Mutations in a minibinder against Turicibacter dihydrofolate reductase

The target is dihydrofolate reductase from Turicibacter: MISLIVAFDRHQLIGSKNRLPWHYKEDLAYFKQTTMGHDILMGRQTFESILSYQNKPLPNRHHYVLTTTTNYDYEEVTVLANWKTIIQNYPKEKELFIIGGRSVYEQILPYADRLYITHIDQVFEGDTYFPTIDWNEWVCMKEYLSGELRFAVYERMS

Starting binder: MFDLVMIIYFNFSDYSDDEKFDKLFDELIDLFNKEGGRGDSKEFLELAEEVMKYAEEVEKRREQ

Backbone model:
Amino acid sequence: MISLIVAFDRHQLIGSKNRLPWHYKEDLAYFKQTTMGHDILMGRQTFESILSYQNKPLPNRHHYVLTTTTNYDYEEVTVLANWKTIIQNYPKEKELFIIGGRSVYEQILPYADRLYITHIDQVFEGDTYFPTIDWNEWVCMKEYLSGELRFAVYERMS
Amino acid sequence: MFDLVMIIYFNFSDYSDDEKFDKLFDELIDLFNKEGGRGDSKEFLELAEEVMKYAEEVEKRREQ
Repeated sequence: MISLIVAFDRHQLIGSKNRLPWHYKEDLAYFKQTTMGHDILMGRQTFESILSYQNKPLPNRHHYVLTTTTNYDYEEVTVLANWKTIIQNYPKEKELFIIGGRSVYEQILPYADRLYITHIDQVFEGDTYFPTIDWNEWVCMKEYLSGELRFAVYERMS
Repeated sequence: MFDLVMIIYFNFSDYSDDEKFDKLFDELIDLFNKEGGRGDSKEFLELAEEVMKYAEEVEKRREQ
């Protein structure tokens, strides 16, 4: 199972100058709970942002980090030069979460089976947007509304 | 993108049953959002440091 997990505003904004324009405690909790005990895949910049304040990976998750230029010496980290092999051979009974950034979302979205989207019913200023989604390809399987957040899970129709 | 708020949450949210931690973390988020999501003001960084220091104290007490 290949899943993307993301929070974005009404215009699919996901960042501004390498920062988040918001924080919602419920979305932090949702992201933590949803990914805990699962493998996560990310770009180098996202992984280095995780290291930036504590010099250790996130707990209880194996990290696949896409880079050709850097290696990391952590037991819970695997460096990959490309994503195609792991996506094509990932066990069907396990779930791999793609956690960003924009370039990684864009490349892997065509191969994703599931989208976990926190829709934020606000408009923020920023410069980085989630790739265009062809909503004709996706079915909303469940959703939960809390304040200005809508937590939705979509599965690919095929 | 992971920033300081996310890193604090992922490392210390297990201490959210501590009322002071939970309140301080809520204040940190409120300040972040009030400042337009910049996360770089002196006031924000000082509060983030206070949250981390308190969370580390809670962690040490629970490990004894």

All structures are modeled, so every effect on binding is a prediction and not a measurement.

Design 1. In predicted binding, the Phe10Arg/Ser13Ala/Ile29Met variant is severely impaired, and no reliable complex emerges. In the starting binder, Phe10 of helix 1 lies against target Phe31, Lys32, Leu58 and Arg61, Ser13 hydrogen-bonds to Lys32, and Ile29 contacts target His23 and Lys25. Arginine may be repelled by Lys32 and Arg61, although the three mutations cannot be separated.

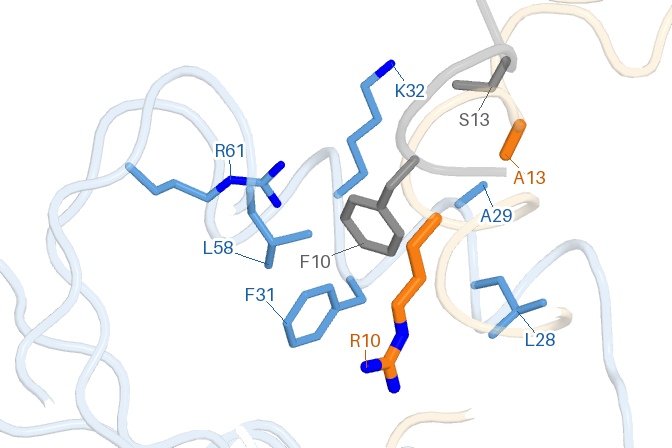
Phe10Arg and Ser13Ala near target Phe31, Lys32, Leu58 and Arg61, with old side chains gray, new ones orange and target residues blue. Only one of the repeated predictions is pictured each time, with dashes for its possible hydrogen bonds; only those that persist from model to model count as bonds in the text.

Design 2. Introduced into the starting binder, Asp22Asn and Asp40Ala are predicted to be neutral for binding. Asn22 in helix 2 trades a salt bridge to target Lys25 for a hydrogen bond, and Ala40 gives up a loop salt bridge to target Arg19. Neither ion pair seems essential, but the mutations are not retained.

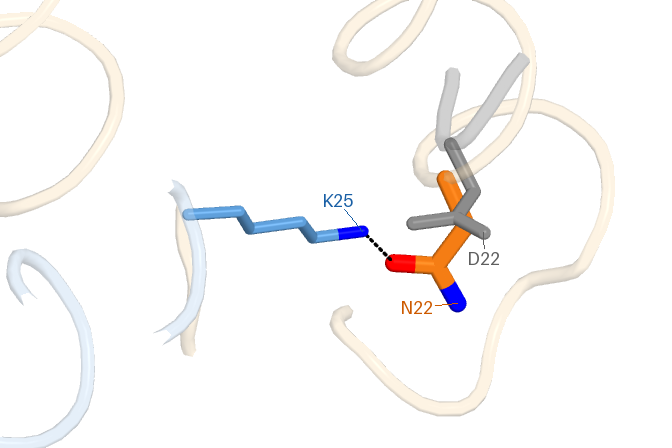
Asp22Asn beside target Lys25.

Design 3. The Asp14Glu/Phe25Val/Asp26Leu variant is expected to lose much of its affinity, and its placement is uncertain. Binder Asp14 originally pairs with target Lys32, while in helix 2 Phe25 covers target Lys25 and Leu28 and Asp26 pairs with Lys25. Glu14 keeps its charge, so the lost bulk and charge in helix 2 are the likelier causes.

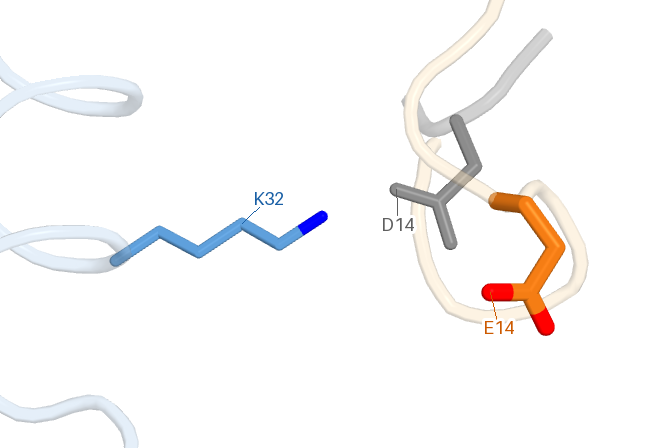
Asp14Glu near target Lys32, with the variant laid onto the earlier design's pose.

Design 4. With Met6His, Ile7Thr and Phe25Asp, the binder ends up binding far worse in the model, with no dependable pose. In the starting design, Met6 touches target Leu20, His23 and Leu28, and Ile7 touches target Ile50, Tyr53 and Gln54. Making both helix 1 residues and binder Phe25 more polar at once probably strips away too much hydrophobic contact.

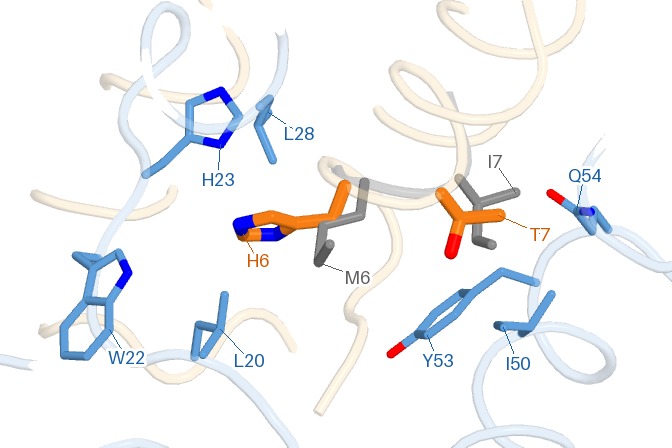
Met6His and Ile7Thr among target Leu20, His23, Leu28, Ile50, Tyr53 and Gln54.

Design 5. Introducing Phe10Lys and Phe32Val gives a large decline in predicted binding. Lys10 keeps only target Phe31 from its former site and brings positive charge into a basic region. Val32 in helix 2 still touches target His23 but no longer Trp22, and binder Phe2 loses its hold on target Ser49.

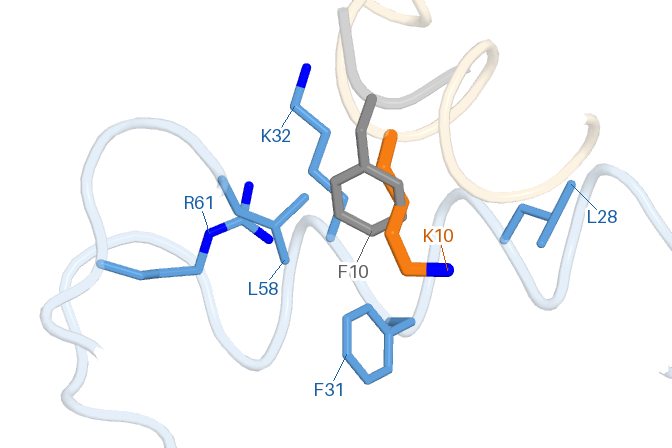
Phe10Lys near target Phe31, Lys32, Leu58 and Arg61.

Design 6. For Phe10Ile with Phe32Leu, modeled binding is essentially unchanged. Ile10 keeps target Phe31 and Leu58, while Leu32 keeps target His23 and loses Trp22. Target Lys32 exchanges its bonds to binder Ser13 and Asp14 for backbone hydrogen bonds with Tyr9 and Phe12. Neither mutated position appears to require a ring, and the Trp22 loss alone is unlikely to explain design 5. The starting binder remains the best design so far.

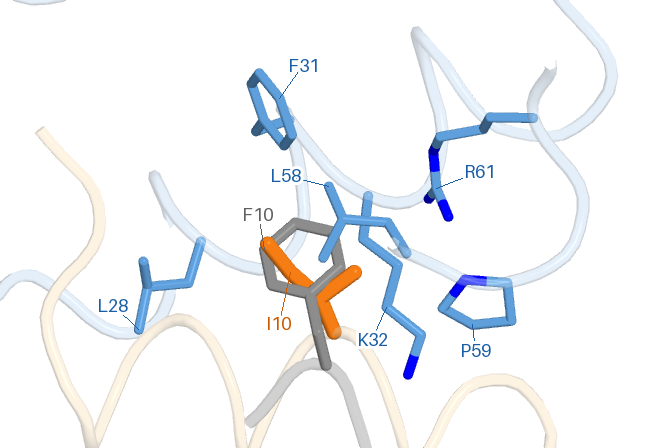
Phe10Ile near target Phe31, Lys32, Leu58 and Arg61.

Design 7. Together, the loop mutations Asp14Ala, Gly36Met and Gly37His are a predicted setback for binding. His37 hydrogen-bonds to the backbone of target Pro21 and reaches Phe124, whereas Met36 finds no lasting partner. Ala14 touches target Lys32 without the former salt bridge, and binder Phe10 loses target Arg61. Replacing both glycines may strain the loop, a cost that contacts would not reveal.

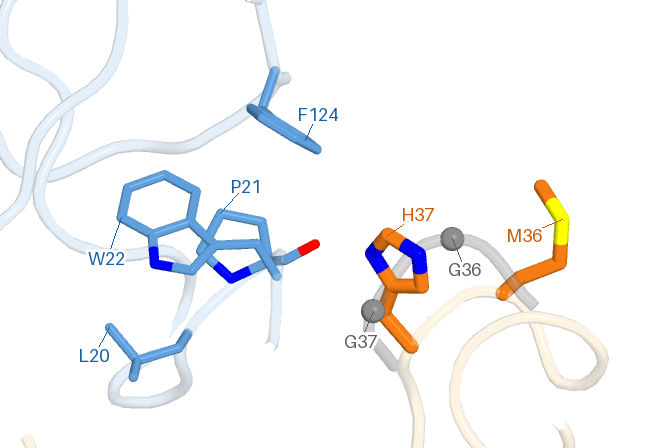
Gly37His and Gly36Met near target Leu20, Pro21, Trp22 and Phe124.

Design 8. The Ser16Leu/Phe32Tyr variant is predicted to gain affinity by a wide margin. Tyr32 preserves the ring contacts with target Trp22 and His23 and adds a hydrogen bond to the backbone of target Leu20, as its hydroxyl allows. Loop residue Leu16 only grazes target Lys25, so the tyrosine is the more plausible source of the gain, although it is not tested alone. Binder Met6 loses target Leu20, and the salt bridge from binder Asp14 disappears. This becomes the best design so far.

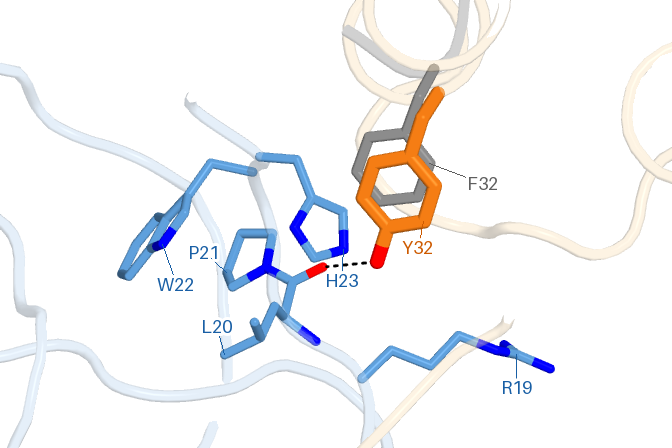
Phe32Tyr beside target Leu20, Trp22 and His23.

Design 9. As for Met6Asn with Leu16Tyr, the binder is expected to bind far worse than design 8. Asn6 retains target His23 but loses Leu28, perhaps because it is too short. Tyr16 rests against target Lys25 and the salt bridge from binder Asp14 returns, while the one from Asp40 is lost.

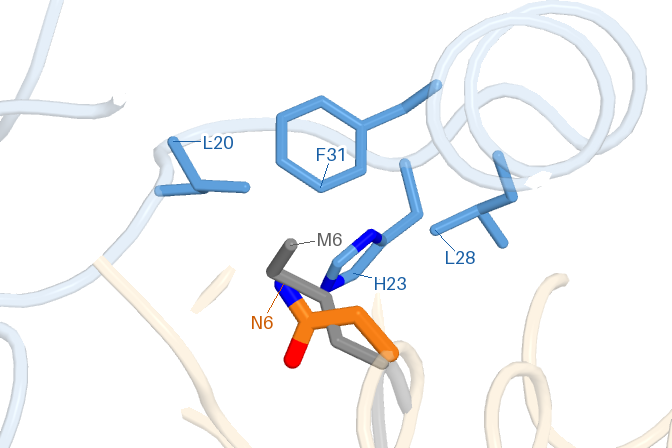
Met6Asn near target Leu20, His23, Leu28 and Phe31.

Design 10. Introducing Met6Gln and Phe10Glu into design 8 yields an improvement in predicted binding. Glu10 forms a salt bridge with target Arg61 and a backbone hydrogen bond with Lys32, while still touching Lys32 and Leu58. An acid plausibly suits this basic site, where arginine and lysine accompany large losses. Gln6, longer than asparagine, keeps target Leu28 and releases His23, so position 6 apparently tolerates polarity given enough reach. Binder Leu16 also settles against target Lys25. Both mutations are carried forward.

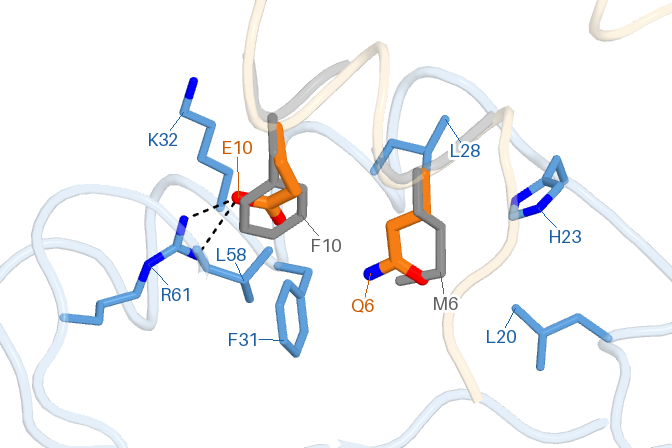
Phe10Glu and Met6Gln near target Leu28, Phe31, Lys32, Leu58 and Arg61.

Design 11. Relative to design 10, modeled binding of the Tyr9His/Leu16Val variant is impaired. His9 in helix 1 touches the same target residues as tyrosine, namely Leu28, Ala29 and Lys32, although its smaller ring may cover them less well. The shorter Val16 loses target Lys25. Either change could account for the decline.

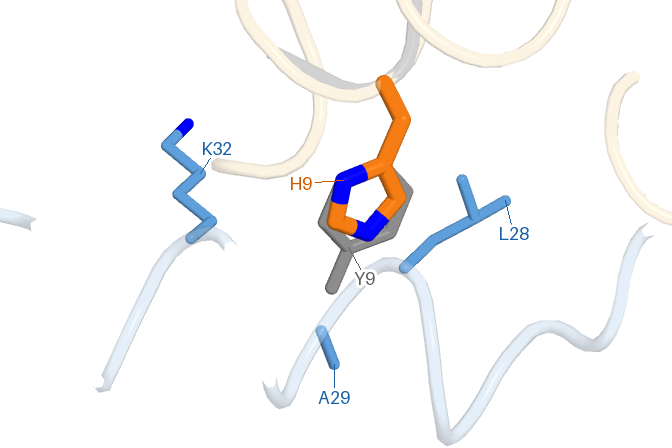
Tyr9His against target Leu28, Ala29 and Lys32.

Design 12. Introduced into design 10, Phe2Gln, Tyr9Arg and Tyr32Phe are a major predicted setback, leaving no credible complex. Binder Phe2, in the N-terminal loop, otherwise fills a largely hydrophobic pocket of target Phe31, Thr46, Ser49, Ile50, Leu58 and Ile99, which glutamine should suit poorly. The other mutations put a positive charge where the binder meets target Lys32 and remove the hydroxyl that can bond to target Leu20.

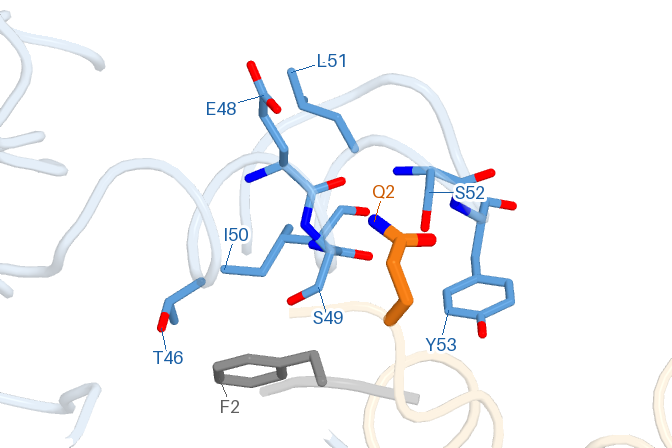
Phe2Gln with target Thr46, Ser49, Ile50 and Tyr53, the variant laid onto the earlier design's pose.

Design 13. The Asp3Ser/Leu4Arg/Gly39Gln variant is expected to gain affinity over design 10. Ser3 maintains the hydrogen bond to target His23, and Arg4 lies against target Tyr53 as leucine does. Loop residue 39, previously without a steady partner, now hydrogen-bonds to Tyr53. Binder Gly36 gains a backbone hydrogen bond to target Arg19, while Leu16 leaves target Lys25. The added hydrogen bonds may explain the gain, though no mutation is isolated. This is now the best design so far.

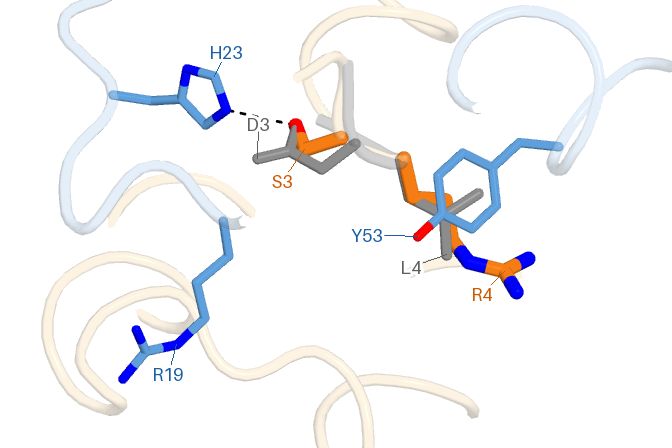
Asp3Ser and Leu4Arg near target Arg19, His23 and Tyr53.

Design 14. With Glu10Leu and Tyr32Asp, the binder ends up far weaker than design 13 in the model. Leu10 keeps nonpolar contact with target Phe31, Lys32 and Leu58 but loses the Arg61 salt bridge and the backbone bond to Lys32. Asp32 hydrogen-bonds to target His23 but gives up Leu20 and Trp22. Since isoleucine is tolerated at position 10 in design 6, the change at position 32 may matter more.

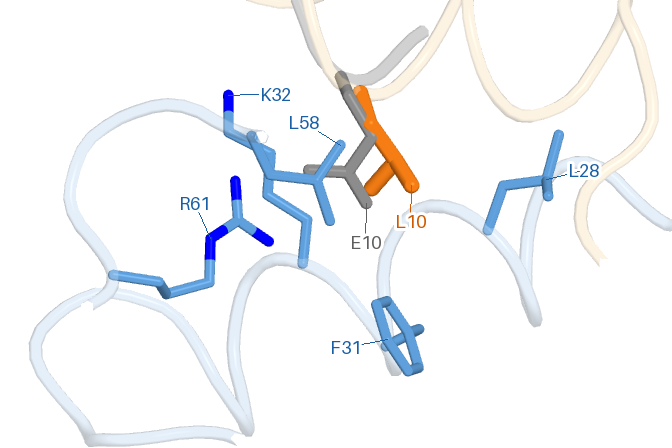
Glu10Leu near target Phe31, Lys32, Leu58 and Arg61.

Design 15. Introducing Phe2Asn and Glu10Arg into design 13 brings a steep decline in predicted binding, with no trustworthy pose. Asparagine is small and polar for the pocket that binder Phe2 occupies, and arginine reverses the charge that pairs with target Arg61. Either could be enough.

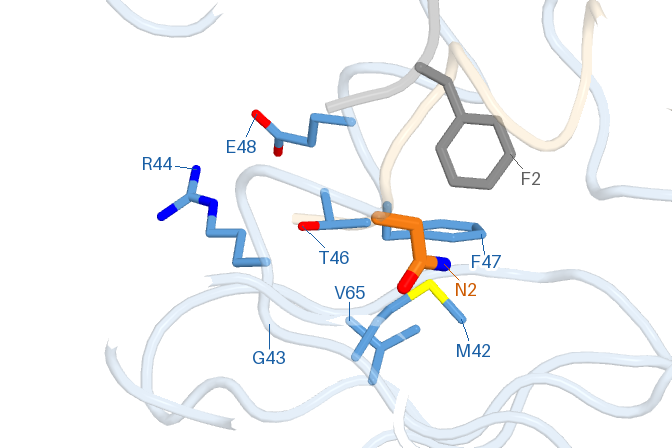
Phe2Asn with target Arg44, Thr46 and Phe47, the variant laid onto the earlier design's pose.

Design 16. Compared with design 13, predicted binding of the Phe2Asn/Val5Arg/Tyr32Ser variant is greatly impaired, and its position on the target is unresolved. The binder loses both the ring in the hydrophobic pocket and the ring against target Leu20, Trp22 and His23. A long, charged side chain also replaces Val5, which touches His23 from helix 1. The individual costs are unknown.

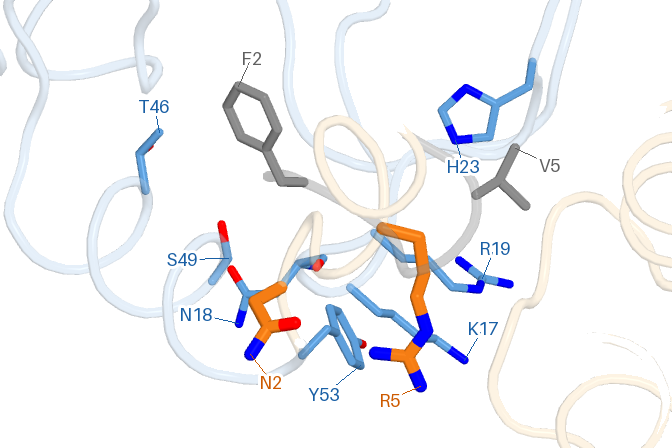
Phe2Asn and Val5Arg with target Arg19, His23, Ser49 and Tyr53, the variant laid onto the earlier design's pose.

Design 13 is the best overall, with a confidently modeled interface and far better predicted binding than the starting binder. It carries Asp3Ser, Leu4Arg, Met6Gln, Phe10Glu, Ser16Leu, Phe32Tyr and Gly39Gln.

Final binder: MFSRVQIIYENFSDYLDDEKFDKLFDELIDLYNKEGGRQDSKEFLELAEEVMKYAEEVEKRREQ

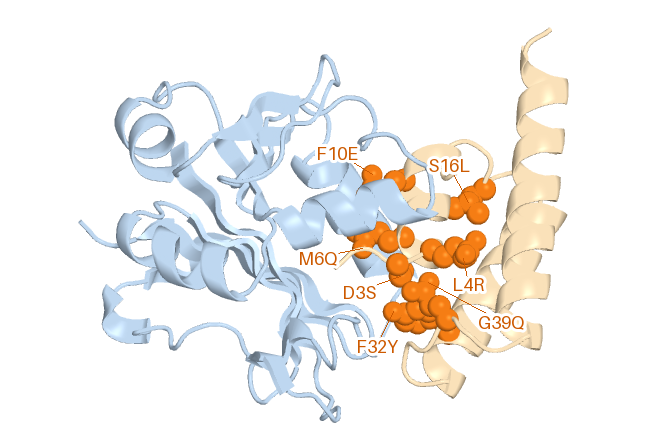
The final complex, with the target pale blue, the binder pale orange and side chains that differ from the start as orange spheres.

The predictions favor a binder with phenylalanine at position 2, in the pocket around target Phe31, Ile50 and Leu58, and tyrosine at position 32, lying against target Trp22 and His23 and bonding to the Leu20 backbone. Position 10 does best with glutamate facing target Arg61, though phenylalanine and isoleucine are tolerated. Target Leu28 is best covered by a long side chain at binder position 6, together with Tyr9 and Phe25, while binder Ile7 covers target Ile50 and Tyr53. Hydrogen-bonding residues suit binder positions 3 and 39, and the salt bridges from positions 14, 22 and 40 appear dispensable.

The predictions disfavor positive charge at binder position 10, polar residues at position 2, small residues at positions 25 and 32, and replacement of the glycine pair at 36 and 37. Because every design combines mutations, each of these preferences is an inference.